Student: The target is a CBS domain protein from Pseudoxanthomonas.

Target sequence: MKVRDVMNPDACVVSLDDTAQQAATLMAENDIASLPVVDEGQLAGVVSDRDIALNVVAEGRSASTSVRDVMTSRAIYCIDDEDVDDVLSRMARLASNRLPVVDHGGKLVGILIRR

Starting nanobody: QVQLVETGGGLVQPGGSLRLSCTASGFTISNYWMTWYRQAPGKQRELVAVINPSGDRTNYTDSVRGRFTISRDNTKNMVYLQMNSLKPEDTAVYYCNVLGDDSWGQGTQVTVSS

Tutor: Every structure and effect on binding here comes from computational prediction, not measurement.

Student: Numbering each chain sequentially, the first trial makes V98P and L99M in the nanobody's CDR3. Rate the pair: helps, hurts, or neutral?

Tutor: It is predicted to help, and this design becomes the incumbent. P98 rests against the target's R115, as valine did. M99 keeps leucine's packing on the target's V6 and L88 and its backbone hydrogen bond with R115. Proline may steady the loop, or flexible methionine may fit better, but neither can be credited alone.

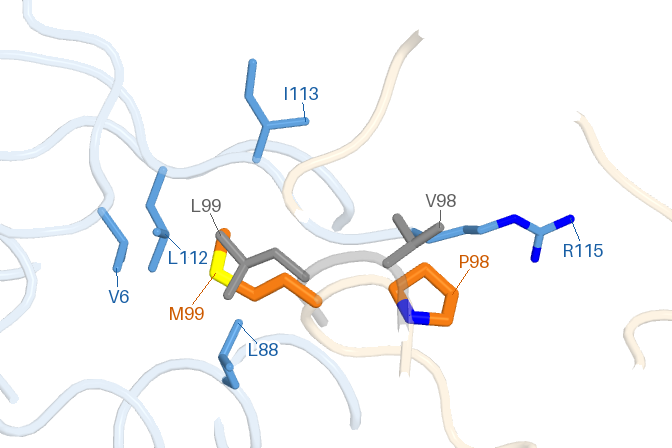
V98P and L99M near the target's V6, L88 and R115, with old side chains gray, new ones orange and target residues blue. These views use one predicted model apiece and draw its polar contacts as dashes; a bond that most other predictions lack is treated as absent in the text.

Student: Do M99V and G100Y, both in CDR3, leave binding unchanged?

Tutor: No, predicted binding falls sharply, and no reliable pose emerges. In the incumbent, M99 reaches the target's V6 and L88, while G100's backbone hydrogen-bonds to the target's R114. Valine may be too short, tyrosine too bulky, or both.

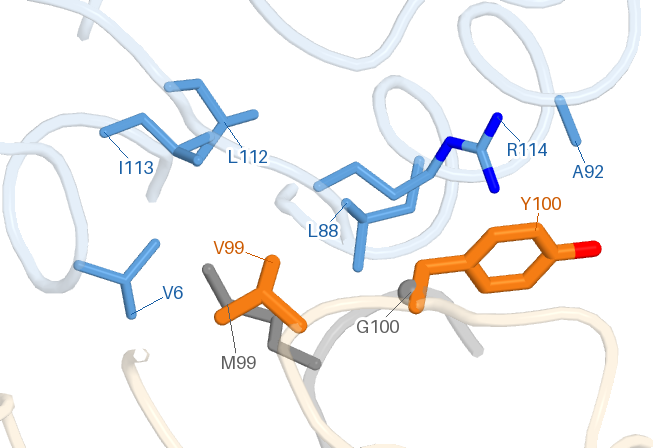
M99V and G100Y with the target's V6, L88 and R114.

Student: Suppose Y32W were present in CDR1. Would the nanobody become a poorer binder?

Tutor: No, a better one by prediction, so it becomes the incumbent. Both residues lie against the target's R115. Aromatic rings pair well with arginine's flat, charged end, and tryptophan's larger ring plausibly covers more of it.

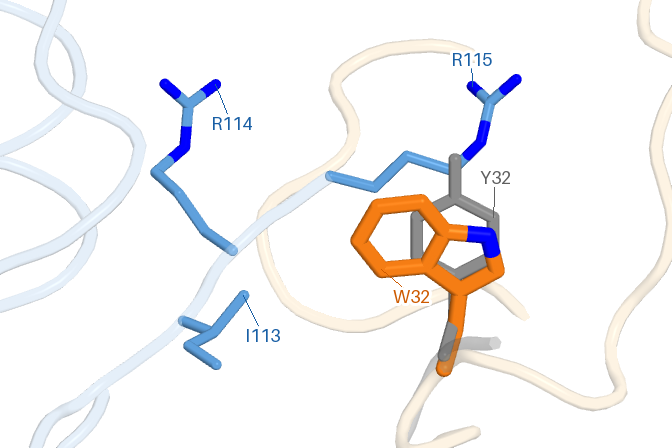
Y32W beside the target's R114 and R115.

Student: Does V50Y, in CDR2, give better affinity than the incumbent has?

Tutor: No, far poorer predicted affinity, with no dependable placement on the target. V50 nestles against the target's hydrophobic M1 and V6. I infer that a tyrosine ring needs more room than this spot offers.

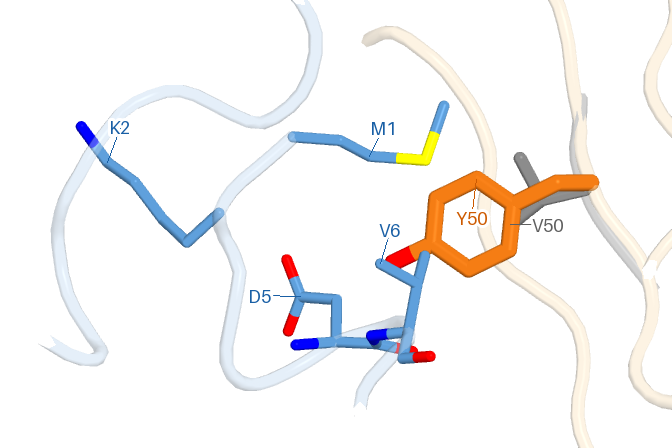
V50Y laid onto the earlier design's pose, near the target's M1 and V6.

Student: How would you rate W32Y together with G100M?

Tutor: The pair is predicted to hurt badly, leaving the pose uncertain. W32 lay against the target's R115, and G100 bonded to R114. Restoring Y32 undoes a gain, but the design from the first trial already worked with tyrosine in the model and differs from this variant only at position 100. That points to G100M as the main problem.

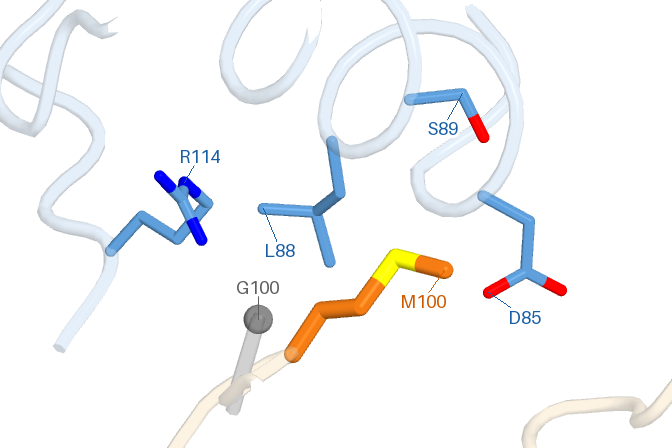
G100M among the target's D85, L88, S89 and R114.

Student: Does binding stay the same with D101V in CDR3?

Tutor: No, it is predicted to drop steeply. The incumbent's D101 forms a salt bridge with the target's R115. Valine has no charge to offer, which probably helps explain why the model cannot settle on a complex.

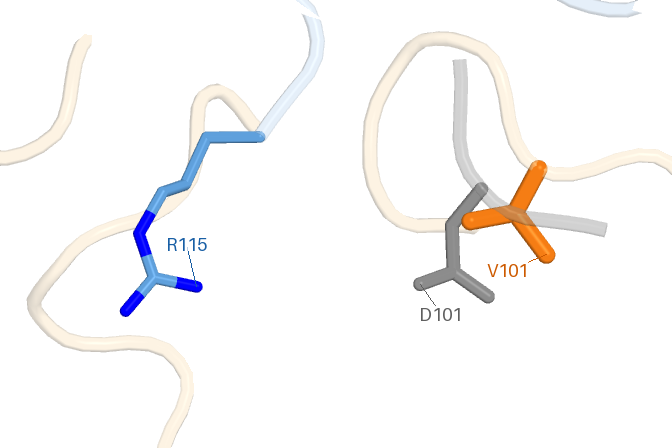
D101V next to the target's R115.

Student: Suppose CDR1 carried F27E. Would that make a poorer binder?

Tutor: No, it is predicted to be about as good as before, and the incumbent stays. Phenylalanine's packing on the target's R115 gives way to a salt bridge, and the nanobody's V2 also comes into contact with R115. The new attraction may merely offset the lost ring and the cost of drawing a charge out of water.

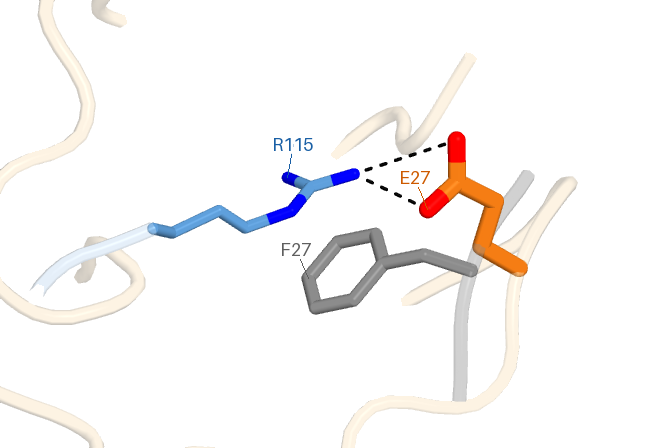
F27E with the target's R115.

Student: Do V50I and D101E together improve on the incumbent's affinity?

Tutor: No, predicted affinity is much poorer, and the docking is unreliable. Each mutation adds just one carbon. Isoleucine could crowd the target's M1 and V6, where V50 sat, and glutamate could misplace the charge that D101 presented to R115. This trial cannot separate those possibilities.

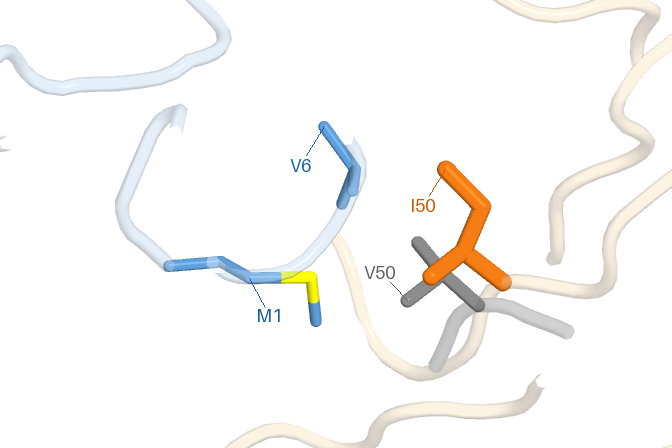
V50I near the target's M1 and V6.

Student: Rate N59R, in CDR2: helps, hurts, or neutral?

Tutor: It hurts, according to the prediction. Like asparagine, arginine touches the target's M1 and D5, and it adds a salt bridge with D5. That looks favorable, so the contacts don't explain the loss.

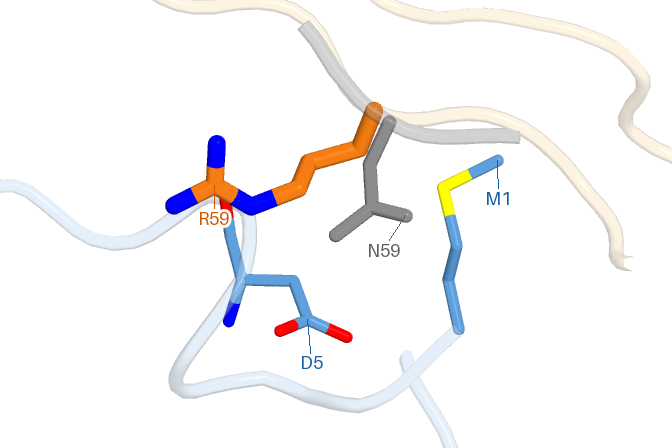
N59R beside the target's M1 and D5.

Student: Does N59H leave binding unchanged?

Tutor: No, modelled binding goes down. Histidine meets the same target residues, M1 and D5. Since both histidine and arginine are larger than asparagine, size may be the difficulty, though the contacts alone don't show it.

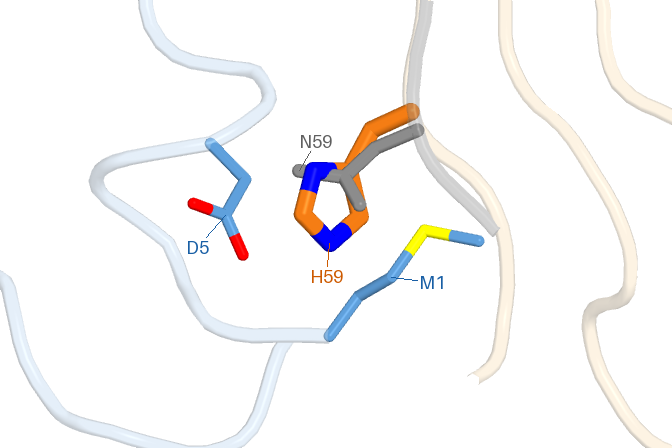
N59H with the target's M1 and D5.

Student: Suppose we had R57I in CDR2 along with G100W. Would binding be poorer?

Tutor: Yes, far poorer in the prediction, with no trustworthy binding mode. R57 hydrogen-bonded to the backbone of the target's M7, which isoleucine's side chain cannot do. Tryptophan puts the largest side chain where G100 approached the target's R114. Given the methionine result at 100, G100W is suspect, but R57I's share is unknown.

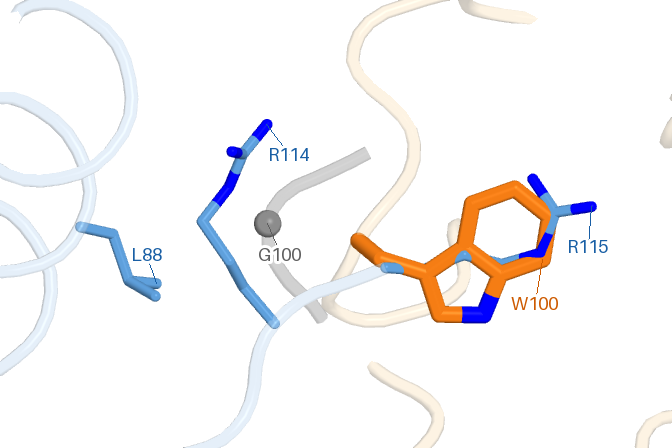
G100W laid onto the earlier design's pose, near the target's L88, R114 and R115.

Student: Does G100N alone give better affinity than the incumbent has?

Tutor: No, much poorer computed affinity. N100 keeps the backbone hydrogen bond to the target's R114 and adds packing on L88, but the interface rearranges. The nanobody's L47 gains a backbone hydrogen bond to the target's D85, and M99 now touches R114. Meanwhile, framework residue Y37 loses its hydrogen bond to D85, and M99 loses its backbone bond with R115. Making room for a side chain at 100 seems to pull other contacts out of alignment.

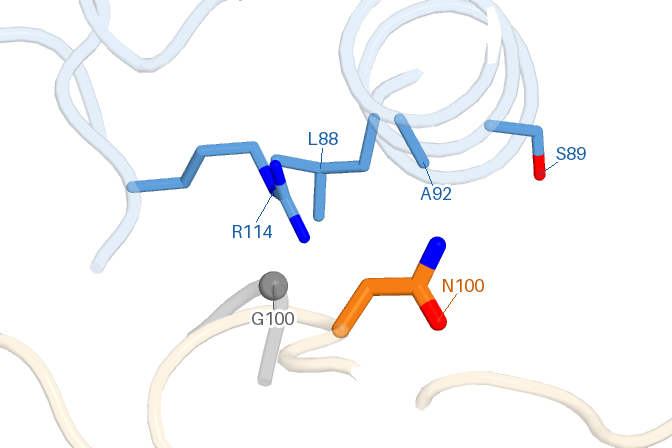
G100N among the target's L88, S89, A92 and R114.

Student: How does N59K rate?

Tutor: It is predicted to hurt. Lysine retains asparagine's contacts with the target's M1 and D5 and forms a salt bridge with D5, while the nanobody's D101 gains packing on R115. As with arginine, pairing charges isn't enough. A compact side chain appears to suit position 59 better.

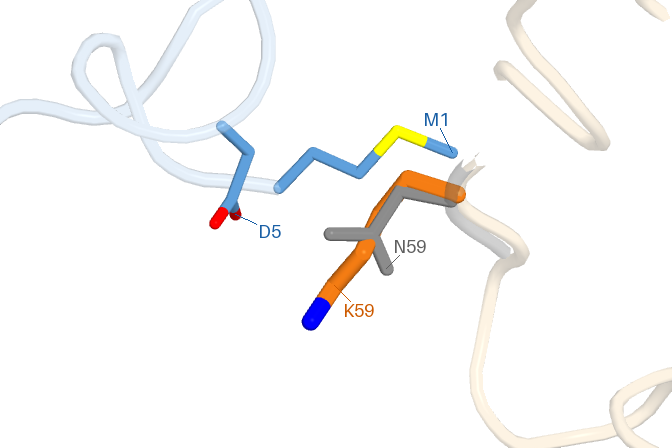
N59K beside the target's M1 and D5.

Student: Do F27L and W33Y, both in CDR1, leave binding as it is?

Tutor: No, predicted binding goes up, making this the incumbent. L27 leans on the target's R115, as phenylalanine did. W33 packed on the target's V6 and hydrogen-bonded to its backbone, whereas Y33 rests on N8. The nanobody's N59 gains a hydrogen bond to the backbone of the target's D5, and V50 loses touch with M1. The smaller ring may let this edge settle more comfortably, but the gain belongs to the pair.

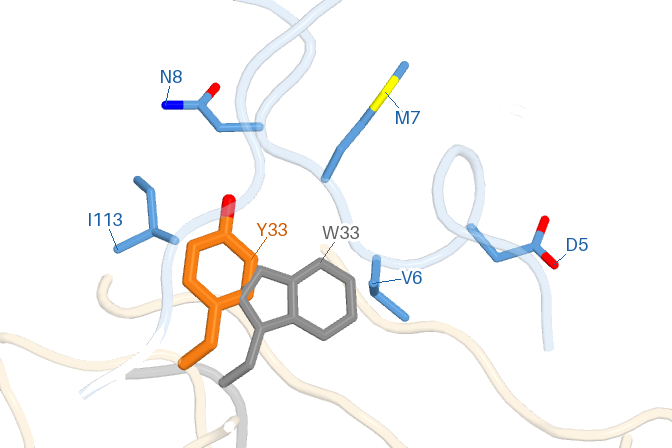
W33Y near the target's D5, V6, M7 and N8.

Student: Suppose M99V were present on its own. Would the nanobody be a poorer binder?

Tutor: Yes, a far poorer one by prediction, without a convincing pose. Methionine, like the original leucine, reaches the target's V6 and L88 while its backbone bonds with R115. Valine is shorter and branches next to the backbone, so it probably fills that space badly. It could also have been enough to sink the earlier pairing with G100Y.

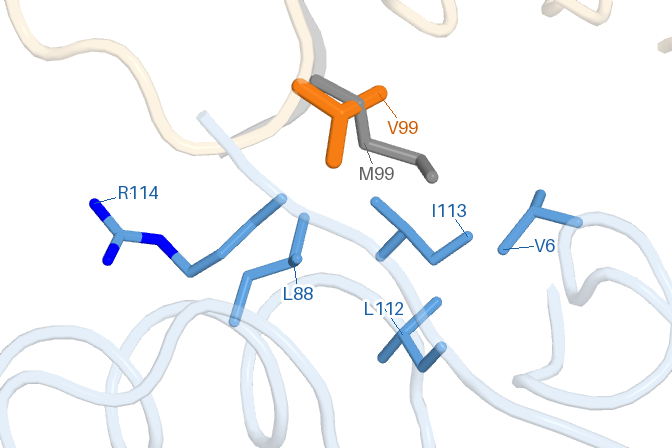
M99V laid onto the earlier design's pose, near the target's V6, L88 and I113.

Student: Do L27I and G100L give better affinity than the incumbent has?

Tutor: No, predicted affinity is far poorer, and the complex is unresolved. L27 lay against the target's R115, and G100 bonded to R114. Position 27 has accepted quite different residues, whereas 100 has accepted only glycine, so I suspect G100L, although it isn't isolated here.

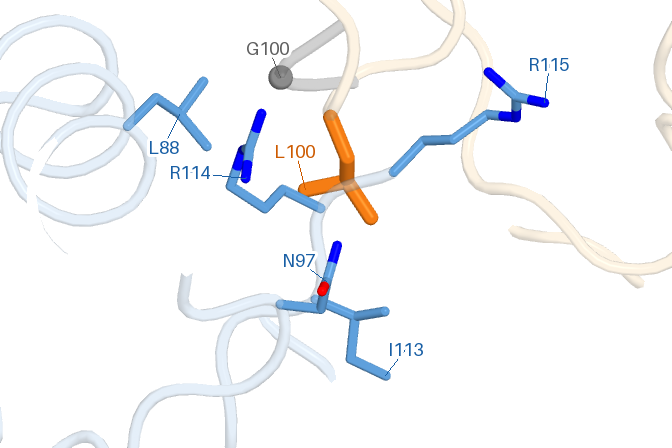
G100L laid onto the earlier design's pose, near the target's L88, R114 and R115.

Student: Rate G100A with D101P: helps, hurts, or neutral?

Tutor: It is predicted to hurt severely, and no clear pose survives. Alanine adds a methyl group where G100 bonded to the target's R114. Proline removes D101's salt bridge with R115 and constrains the backbone. Either could be responsible, so we can't say whether alanine alone would fit.

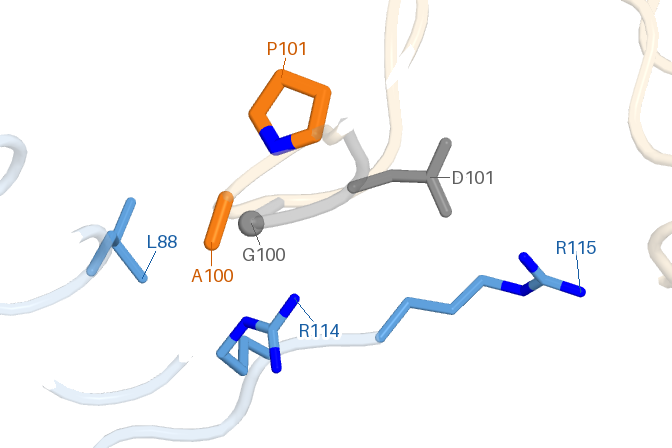
G100A and D101P laid onto the earlier design's pose, near the target's L88, R114 and R115.

Student: Which design is best overall?

Tutor: The one carrying F27L, Y32W, W33Y, V98P and L99M. It has a confidently modelled interface and is predicted to bind far better than the starting nanobody.

Final sequence: QVQLVETGGGLVQPGGSLRLSCTASGLTISNWYMTWYRQAPGKQRELVAVINPSGDRTNYTDSVRGRFTISRDNTKNMVYLQMNSLKPEDTAVYYCNPMGDDSWGQGTQVTVSS

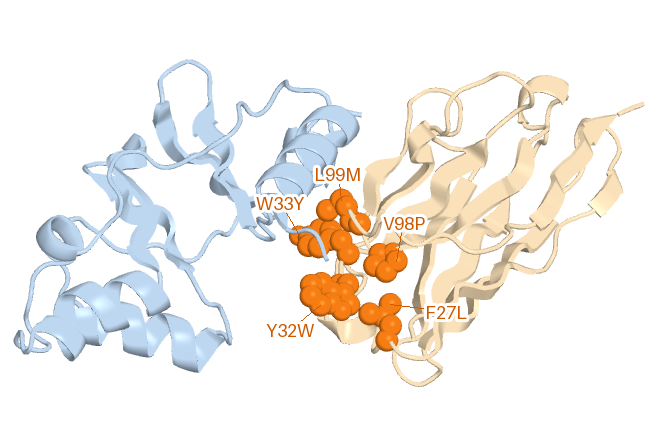
The whole final complex, with the target pale blue, the nanobody pale orange and side chains that differ from the start as orange spheres.

Student: So what does this target want from a binder?

Tutor: The predictions favor surrounding the target's R115 with the nanobody's L27, W32, P98 and D101. Tryptophan does better than tyrosine at 32, and 101 appears to need its aspartate, while 27 is more forgiving. Position 99 favors a long hydrophobic side chain, methionine or leucine, that reaches the target's V6 and L88 while the backbone bonds with R115. Glycine is preferred at 100, bonding to the target's R114.

Elsewhere, the best design keeps compact V50 against the target's V6 and compact N59 against M1 and D5. Y33 rests on the target's N8, R57 now on P9, and the framework contributes Y37 at D85 and L47 and T61 at M1.

The predictions argue against replacing G100, putting valine at 99 or 101, adding bulk at 50, and enlarging 59, even when that gains a salt bridge.